# Antibody design review: the anti-sigma factor antagonist of Planctomycetota bacterium

Target, the anti-sigma factor antagonist: MAELFRTQPVEGSHERYELSLSGRIYADSAPALKEHLIGLADKGLKQLLVDGSELEQIDSSGLNVFVHLLKKIRPEGGKIVFYGLNDNIRRVFSITKLETVMGVEADRAAAAGSLGS

Starting antibody Fv, numbered sequentially along each chain: VH: DVQLQESGPSLVKPSQTLSLTCSVTGDSIKGKALSWIRKFPGNRLEYMGYVALADFPVYNPSLKSRISITRDTSKNQYYLDLNSVTTEDTATYYCANGGGDYWGQGTLVTVSA VL: DIVLTQSPATLSVTPGNSVSLSCRASQSIRNYLHWYQQKSHESPRLLIKFASTLESGIPSRFSGSGSGTDFTLSINSVETEDFGMYFCQQEYNEHPTFGGGTKLEIK

This is the structural model for those sequences.
Amino acid sequence: MAELFRTQPVEGSHERYELSLSGRIYADSAPALKEHLIGLADKGLKQLLVDGSELEQIDSSGLNVFVHLLKKIRPEGGKIVFYGLNDNIRRVFSITKLETVMGVEADRAAAAGSLGS
Amino acid sequence: DVQLQESGPSLVKPSQTLSLTCSVTGDSIKGKALSWIRKFPGNRLEYMGYVALADFPVYNPSLKSRISITRDTSKNQYYLDLNSVTTEDTATYYCANGGGDYWGQGTLVTVSA
Amino acid sequence: DIVLTQSPATLSVTPGNSVSLSCRASQSIRNYLHWYQQKSHESPRLLIKFASTLESGIPSRFSGSGSGTDFTLSINSVETEDFGMYFCQQEYNEHPTFGGGTKLEIK
Repeated sequence: MAELFRTQPVEGSHERYELSLSGRIYADSAPALKEHLIGLADKGLKQLLVDGSELEQIDSSGLNVFVHLLKKIRPEGGKIVFYGLNDNIRRVFSITKLETVMGVEADRAAAAGSLGS
Repeated sequence: DVQLQESGPSLVKPSQTLSLTCSVTGDSIKGKALSWIRKFPGNRLEYMGYVALADFPVYNPSLKSRISITRDTSKNQYYLDLNSVTTEDTATYYCANGGGDYWGQGTLVTVSA
Repeated sequence: DIVLTQSPATLSVTPGNSVSLSCRASQSIRNYLHWYQQKSHESPRLLIKFASTLESGIPSRFSGSGSGTDFTLSINSVETEDFGMYFCQQEYNEHPTFGGGTKLEIK
């Protein structure tokens, strides 16, 4: 329950964070995740690397968290990139157009590379 | 079954705003995405823009100052507004769902004085 | 913008023969390339997503291949219903684009 998500800064950076997701992110957990990520954006988060390798399910409430974060950081050149998503979640990203608005990569190296340019 | 249908004027004068509606039946548009695409005379397709989940619009940079894509979930409709049209905006206009597997029939809009 | 160049512009074929249509991207788009068919007076029809995944309801004589910058749509044993326009479309970045199209016509 308390470990549905965890963040840590990427070494030596106050603008890039890694977020690890696990389990199911629904309407009951989405508000806490949103409050946490928006708080980091207020402190200067510009780039978010999302480890979804342990994420089982996410609904529109959970996905909306990331859209709200993107709206906040994108004017400053901010980006969000996911990796490790299972096939069902990748399909949802495709049909909602989140895959074209945010990055979706197979692994961490590719995802980090897409942020580093 | 999901169906999309474009509606709006078939003739618009230069400098006016072209306003089109995409009506969706067979499913709710809540939590979904939609795109607007147009086909010019000569069979060239242009991706005009889309609205992603949570009403997040993305527009073709060539249209960015003139285009707006919005929706009304209570009417199950999406809207395209294209400002300051010229004869070069004459095209058949389509709406398509986020997956690209459902398209409207298309509506021809002619921009002429 | 990512430019997609389709060739040939027109391809004439006798029904029963096989054809290949080319789409080339100005930069790598990995496998984020989709193929559409559009017949006269109809809306575009999605054939293939992600370079090679055949959409439900599309005949198996259609197939796609390629990655990076070079992509191919193949039609094995063309049927009379296959004549029309074919477009490739990329979704690699947030600004999707279409190729210029290939017209498939009866020889």

Nothing here was measured; all structures and binding effects were predicted by computation.

## Step 1. Heavy-chain L53Y

Heavy-chain L53Y was predicted to be harmful. In the parent, this CDR-H2 leucine lay against target Leu63 and Leu98 and shared a backbone hydrogen bond with target Thr96. The variant could not be placed reliably, perhaps because a bulky, polar-tipped ring suited that aliphatic patch poorly.

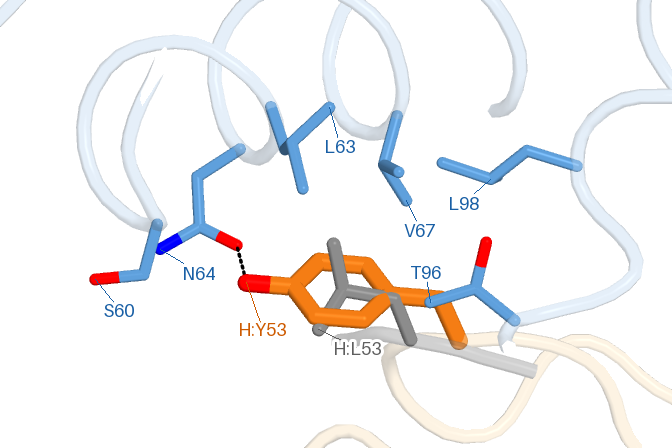
Heavy-chain L53Y, with the old side chain gray, the new one orange and target residues, including Leu63, Thr96 and Leu98, blue. Only one of the repeated predictions is pictured each time, with dashes for its possible hydrogen bonds; some don't hold up in repeat predictions, and the text doesn't count them.

## Step 2. Heavy-chain L53I

The heavy-chain swap L53I was predicted to be harmless but no improvement, so the parent stayed. Isoleucine kept leucine's contacts and added packing against target Ser60 and Thr96. The patch apparently accepted either branched aliphatic shape.

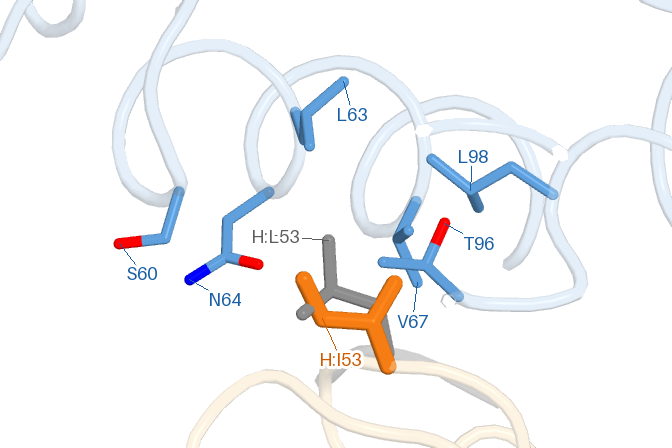
Heavy-chain L53I with target Ser60, Leu63, Thr96 and Leu98.

## Step 3. Heavy-chain A52F + light-chain R30H

Together, these swaps were predicted to be very harmful. Heavy-chain Ala52 had touched target Lys97, and light-chain Arg30 had formed a salt bridge with target Glu105. No dependable complex emerged. The rigid phenyl ring may have crowded the interface, but neither swap was tested alone.

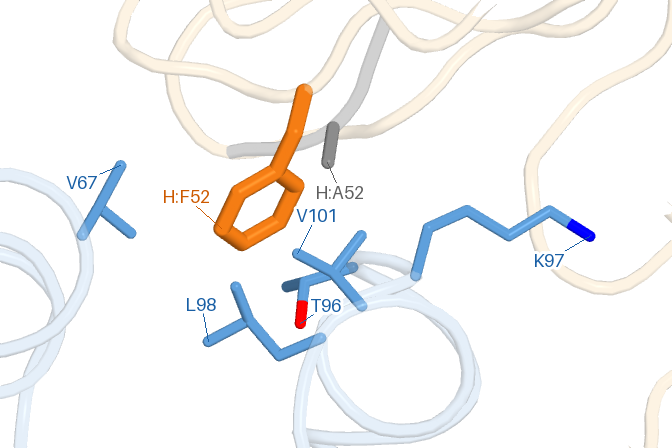
Heavy-chain A52F, laid onto the parent's pose, with target Thr96, Lys97 and Val101.

## Step 4. Light-chain N93V

Light-chain N93V, in CDR-L3, was predicted to be strongly harmful. The asparagine had only grazed target Thr100, yet the valine variant had no trustworthy binding pose. The contacts did not explain so large a loss.

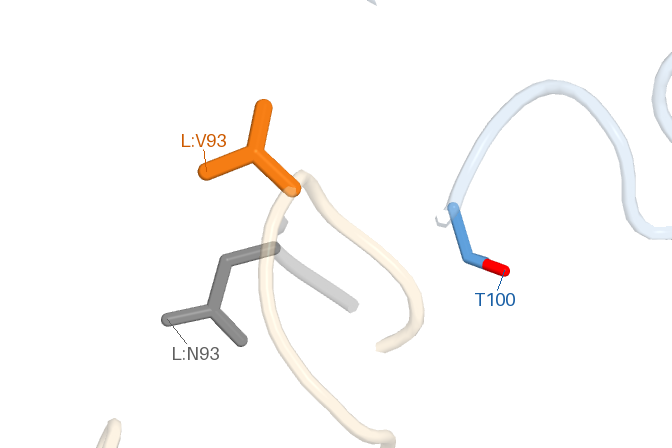
Light-chain N93V with target Thr100.

## Step 5. Light-chain E91D

The prediction for light-chain E91D was harmful. The CDR-L3 glutamate had formed a salt bridge with target Lys97 and rested against target Thr100. Aspartate kept the charge but, one carbon shorter, may have lacked the reach; its placement was uncertain.

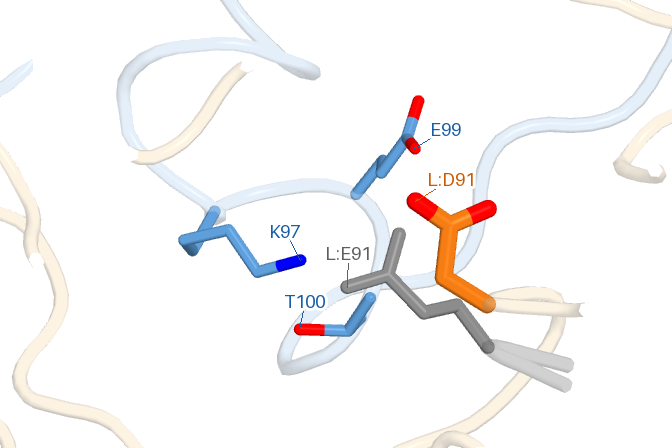
Light-chain E91D with target Lys97, Glu99 and Thr100.

## Step 6. Heavy-chain G98W

In CDR-H3, heavy-chain G98W was predicted to be very harmful. The glycine's backbone had hydrogen-bonded to target Lys97, and the variant gave no reliable complex. That close approach plausibly left no room for an indole ring.

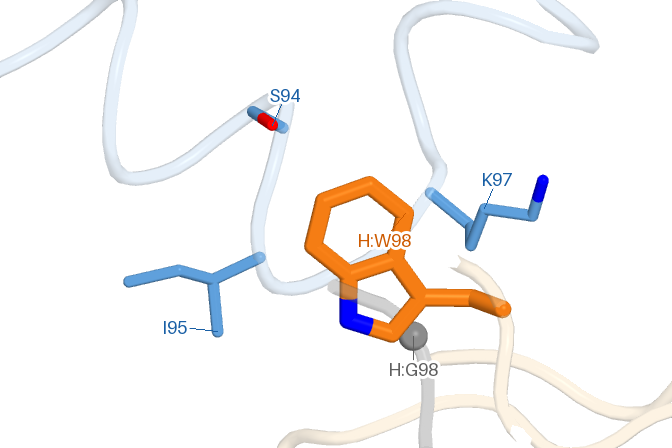
Heavy-chain G98W with target Ser94, Ile95 and Lys97.

## Step 7. Heavy-chain Y50Q + D55Q

This CDR-H2 pair was predicted to be severely harmful. Heavy-chain Tyr50 had packed against target Lys97 and Val101 and hydrogen-bonded to Thr100, whereas heavy-chain Asp55 had only brushed target Lys71. The new pose was unresolved. Losing the aromatic ring seemed the likelier cause, although the swaps were not separated.

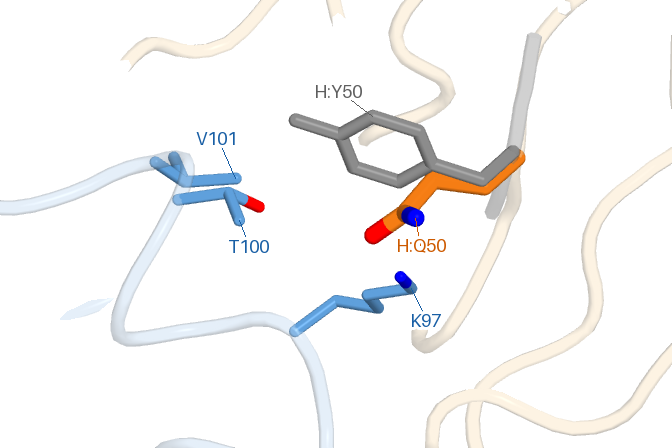
Heavy-chain Y50Q, laid onto the parent's pose, with target Lys97, Thr100 and Val101.

## Step 8. Heavy-chain Y50M + light-chain R30Y

The combination was predicted to be very harmful, and its contacts could not be established. Methionine lacked the hydroxyl that heavy-chain Tyr50 had offered target Thr100, and tyrosine lacked the charge that light-chain Arg30 had offered target Glu105. Either loss could have mattered.

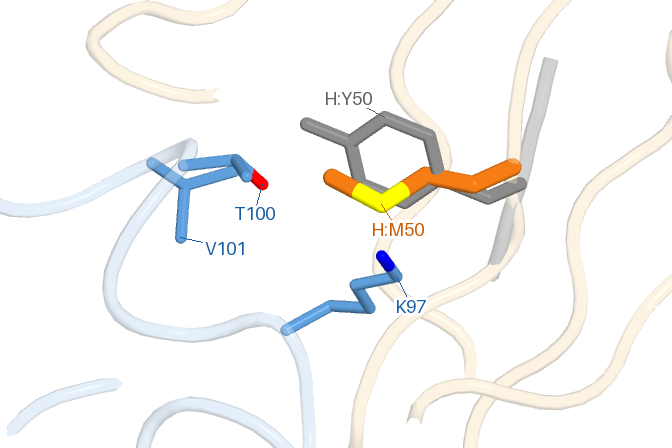
Heavy-chain Y50M with target Lys97, Thr100 and Val101.

## Step 9. Light-chain R30L

Light-chain R30L was predicted to be harmless, about level with the parent, which was retained. The CDR-L1 salt bridge to target Glu105 gave way to a glancing contact, suggesting that it was dispensable.

Elsewhere, light-chain Tyr32 lost its hydrogen bond to target Glu99 and gained packing against target Val104, while light-chain Glu91 came near the like-charged Glu99. Heavy-chain Gly98 lost its bond to target Lys97.

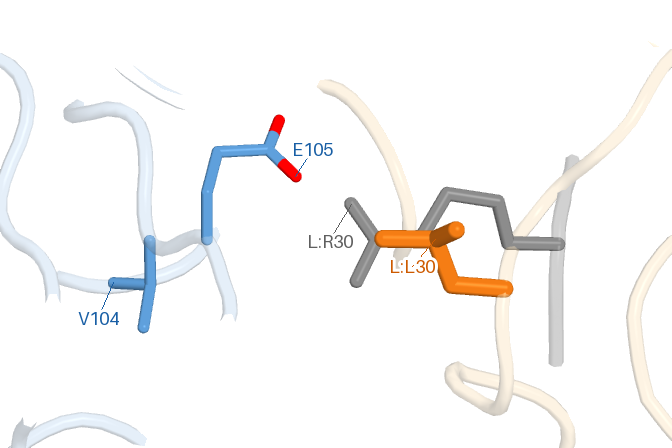
Light-chain R30L with target Val104 and Glu105.

## Step 10. Light-chain E94P

A harmful effect was predicted for light-chain E94P. The CDR-L3 glutamate had made a salt bridge with target Arg74 and a backbone hydrogen bond with target Thr100. Proline, lacking both a charge and a backbone NH, could have disrupted both, though no firm pose showed this.

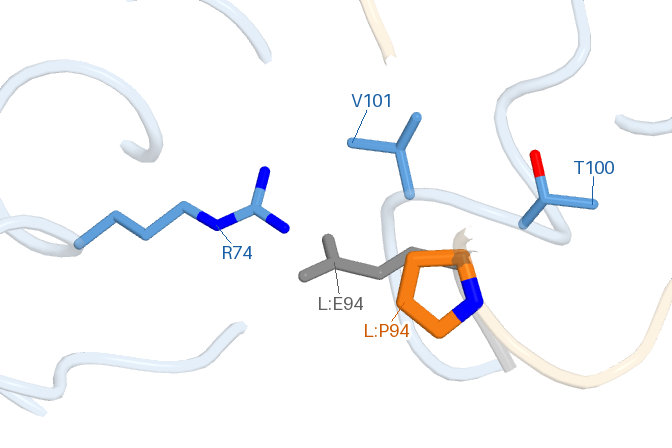
Light-chain E94P with target Arg74, Thr100 and Val101.

## Step 11. Heavy-chain A54I

Heavy-chain A54I was predicted to be harmful. The CDR-H2 alanine had sat against target Val67, its backbone hydrogen-bonded to target Lys71. The variant's position was uncertain, but a larger, beta-branched side chain may have pushed the loop off this helix.

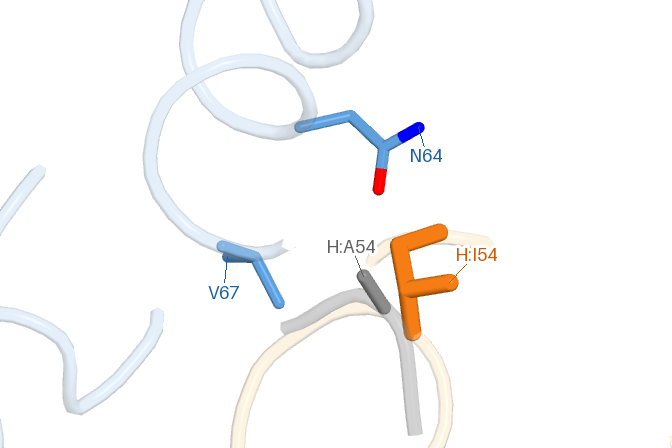
Heavy-chain A54I with target Asn64 and Val67.

## Step 12. Heavy-chain G100N

Heavy-chain G100N was predicted to be helpful, and the variant became the parent. The CDR-H3 glycine had made no lasting target contact, whereas asparagine hydrogen-bonded to target Lys97. Its small, neutral amide probably helped by giving that lysine another polar partner.

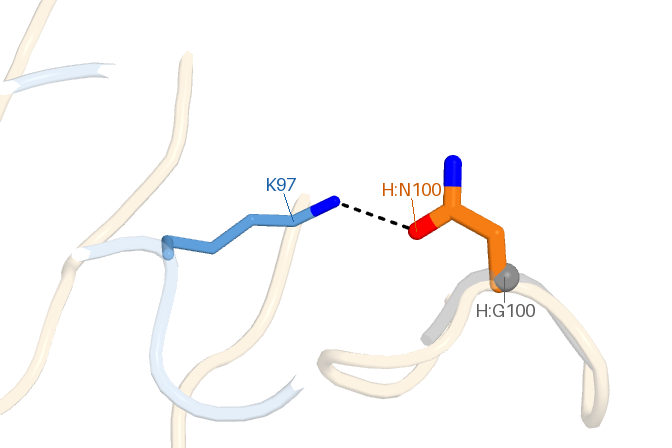
Heavy-chain G100N with target Lys97.

## Step 13. Heavy-chain A33L + G98W

Against the new parent, these swaps were predicted to be very harmful. Heavy-chain Ala33, in CDR-H1, had nestled against target Thr96 and Lys97, and the heavy-chain Gly98 backbone had bonded to the same lysine. No credible pose remained. Tryptophan had already been damaging alone, so leucine's own effect was unknown.

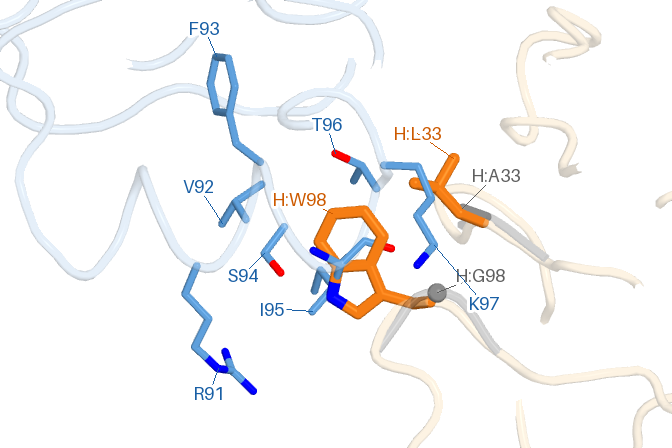
Heavy-chain A33L + G98W, laid onto the parent's pose, with target Arg91 through Lys97.

## Step 14. Light-chain P96L

Light-chain P96L was predicted to be helpful and was carried forward. The CDR-L3 proline had lacked a stable target contact, while leucine reached target Thr100. Light-chain Arg30 and Phe50 also gained packing against target Glu105 and Glu99, respectively. The closer fit apparently outweighed bringing light-chain Glu91 near the negative charge of target Glu99.

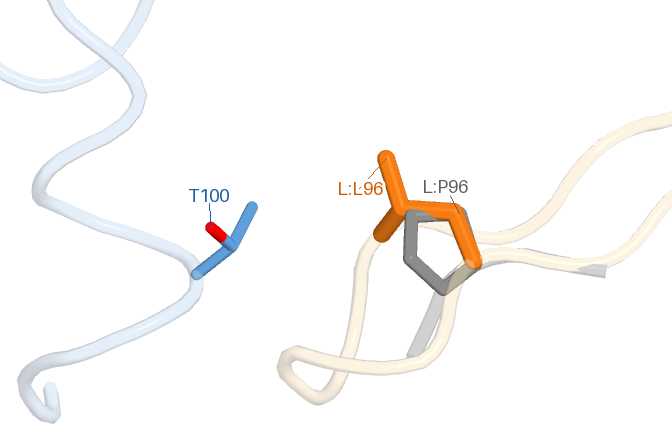
Light-chain P96L with target Thr100.

## Step 15. Heavy-chain G31D + A52L

This pair was predicted to be very helpful and gave the next parent. In CDR-H1, heavy-chain Gly31 had scarcely met target Thr96; aspartate instead packed against target Ser60 and hydrogen-bonded to it. Heavy-chain Leu52 kept alanine's contact with target Lys97 and extended to Val101.

Their neighbors adjusted. Heavy-chain Leu53 gave up its packing and backbone bond with target Thr96 and gained Asn64 and Val67, while heavy-chain Phe56 left target Val101. Both the new polar contact and fuller hydrophobic packing may have contributed, but neither swap could be credited separately.

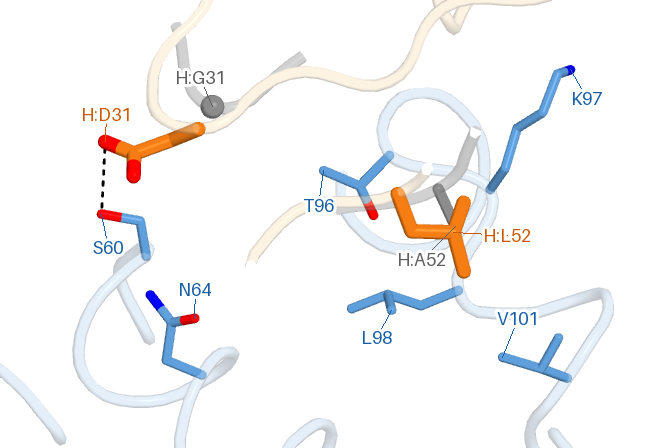
Heavy-chain G31D + A52L with target Ser60, Thr96, Lys97 and Val101.

## Step 16. Heavy-chain S35D + G99D

The two aspartates were predicted to be very harmful and were not kept. Heavy-chain Ser35 and Gly99 had only skimmed target Lys97 and Ile95, respectively. Asp35 now formed a salt bridge with that lysine, Asp99 packed against the isoleucine, and heavy-chain Leu53 regained contact with target Thr96.

These added contacts did not explain the loss. Burying carboxylates may have cost more than it returned, or CDR-H3 may have needed glycine's flexibility.

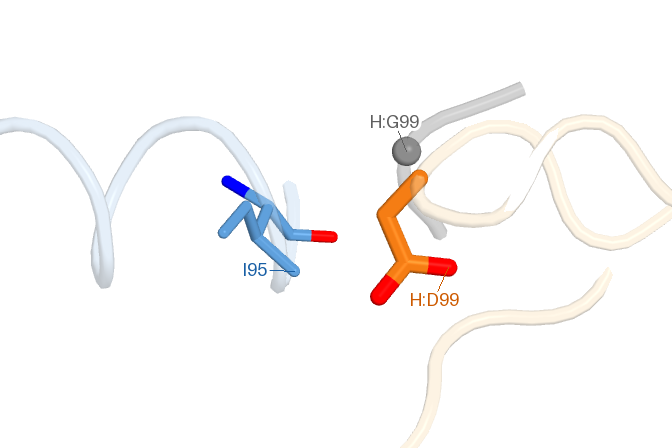
Heavy-chain G99D with target Ile95.

## Step 17. Heavy-chain D55E + F56G

A strongly harmful effect was predicted for this pair, leaving the parent unchanged. Heavy-chain Asp55 had hardly touched target Lys71, but heavy-chain Phe56 had covered target Val67, Leu70, Lys71 and Arg74. The variant could not be positioned with confidence. Removing the ring from that helical face was the more plausible cause, though it was not isolated.

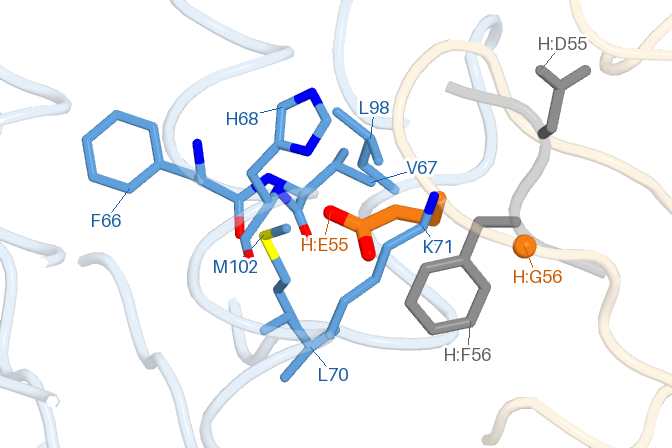
Heavy-chain D55E + F56G, laid onto the parent's pose, with target Val67, Leu70 and Lys71.

## The resulting design

The best design came from step 15 and carried heavy-chain G31D + A52L + G100N and light-chain P96L. It was predicted to be far better than the start, with a confidently modelled interface.

Final sequence: VH: DVQLQESGPSLVKPSQTLSLTCSVTGDSIKDKALSWIRKFPGNRLEYMGYVLLADFPVYNPSLKSRISITRDTSKNQYYLDLNSVTTEDTATYYCANGGNDYWGQGTLVTVSA VL: DIVLTQSPATLSVTPGNSVSLSCRASQSIRNYLHWYQQKSHESPRLLIKFASTLESGIPSRFSGSGSGTDFTLSINSVETEDFGMYFCQQEYNEHLTFGGGTKLEIK

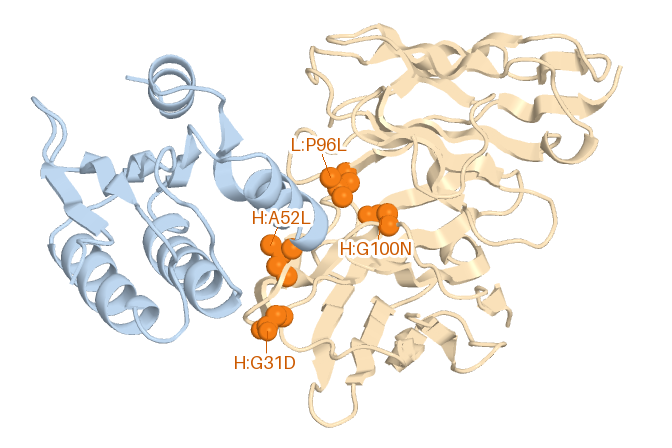
The whole final complex, with the target pale blue, the binder pale orange and side chains that differ from the start as orange spheres.

## What the predictions favored

The modelled interface centered on target Lys97 and Thr100. Around the lysine, the predictions favored glutamate's reach at light-chain 91, a neutral amide at heavy-chain 100 and glycine at heavy-chain 98. At the threonine they favored leucine at light-chain 96 and keeping heavy-chain Tyr50, light-chain Asn93 and light-chain Glu94, which also paired with target Arg74.

Across the target's Leu63 to Arg74 helix and nearby Leu98 and Val101, they favored a hydrophobic heavy-chain CDR-H2: leucine at 52, leucine or isoleucine at 53, a small alanine at 54 and phenylalanine at 56. Leu52 was supported only together with heavy-chain Asp31, the polar partner of target Ser60. Light-chain 30 did not appear to need its charge.

The predictions argued against tyrosine at heavy-chain 53, added bulk at heavy-chain 54 or 98, a shorter acid at light-chain 91, valine at light-chain 93 and proline at light-chain 94. They also disfavored pairs that removed the rings at heavy-chain 50 or 56, put one at 52, or added acids at 35 and 99, even when a new salt bridge formed.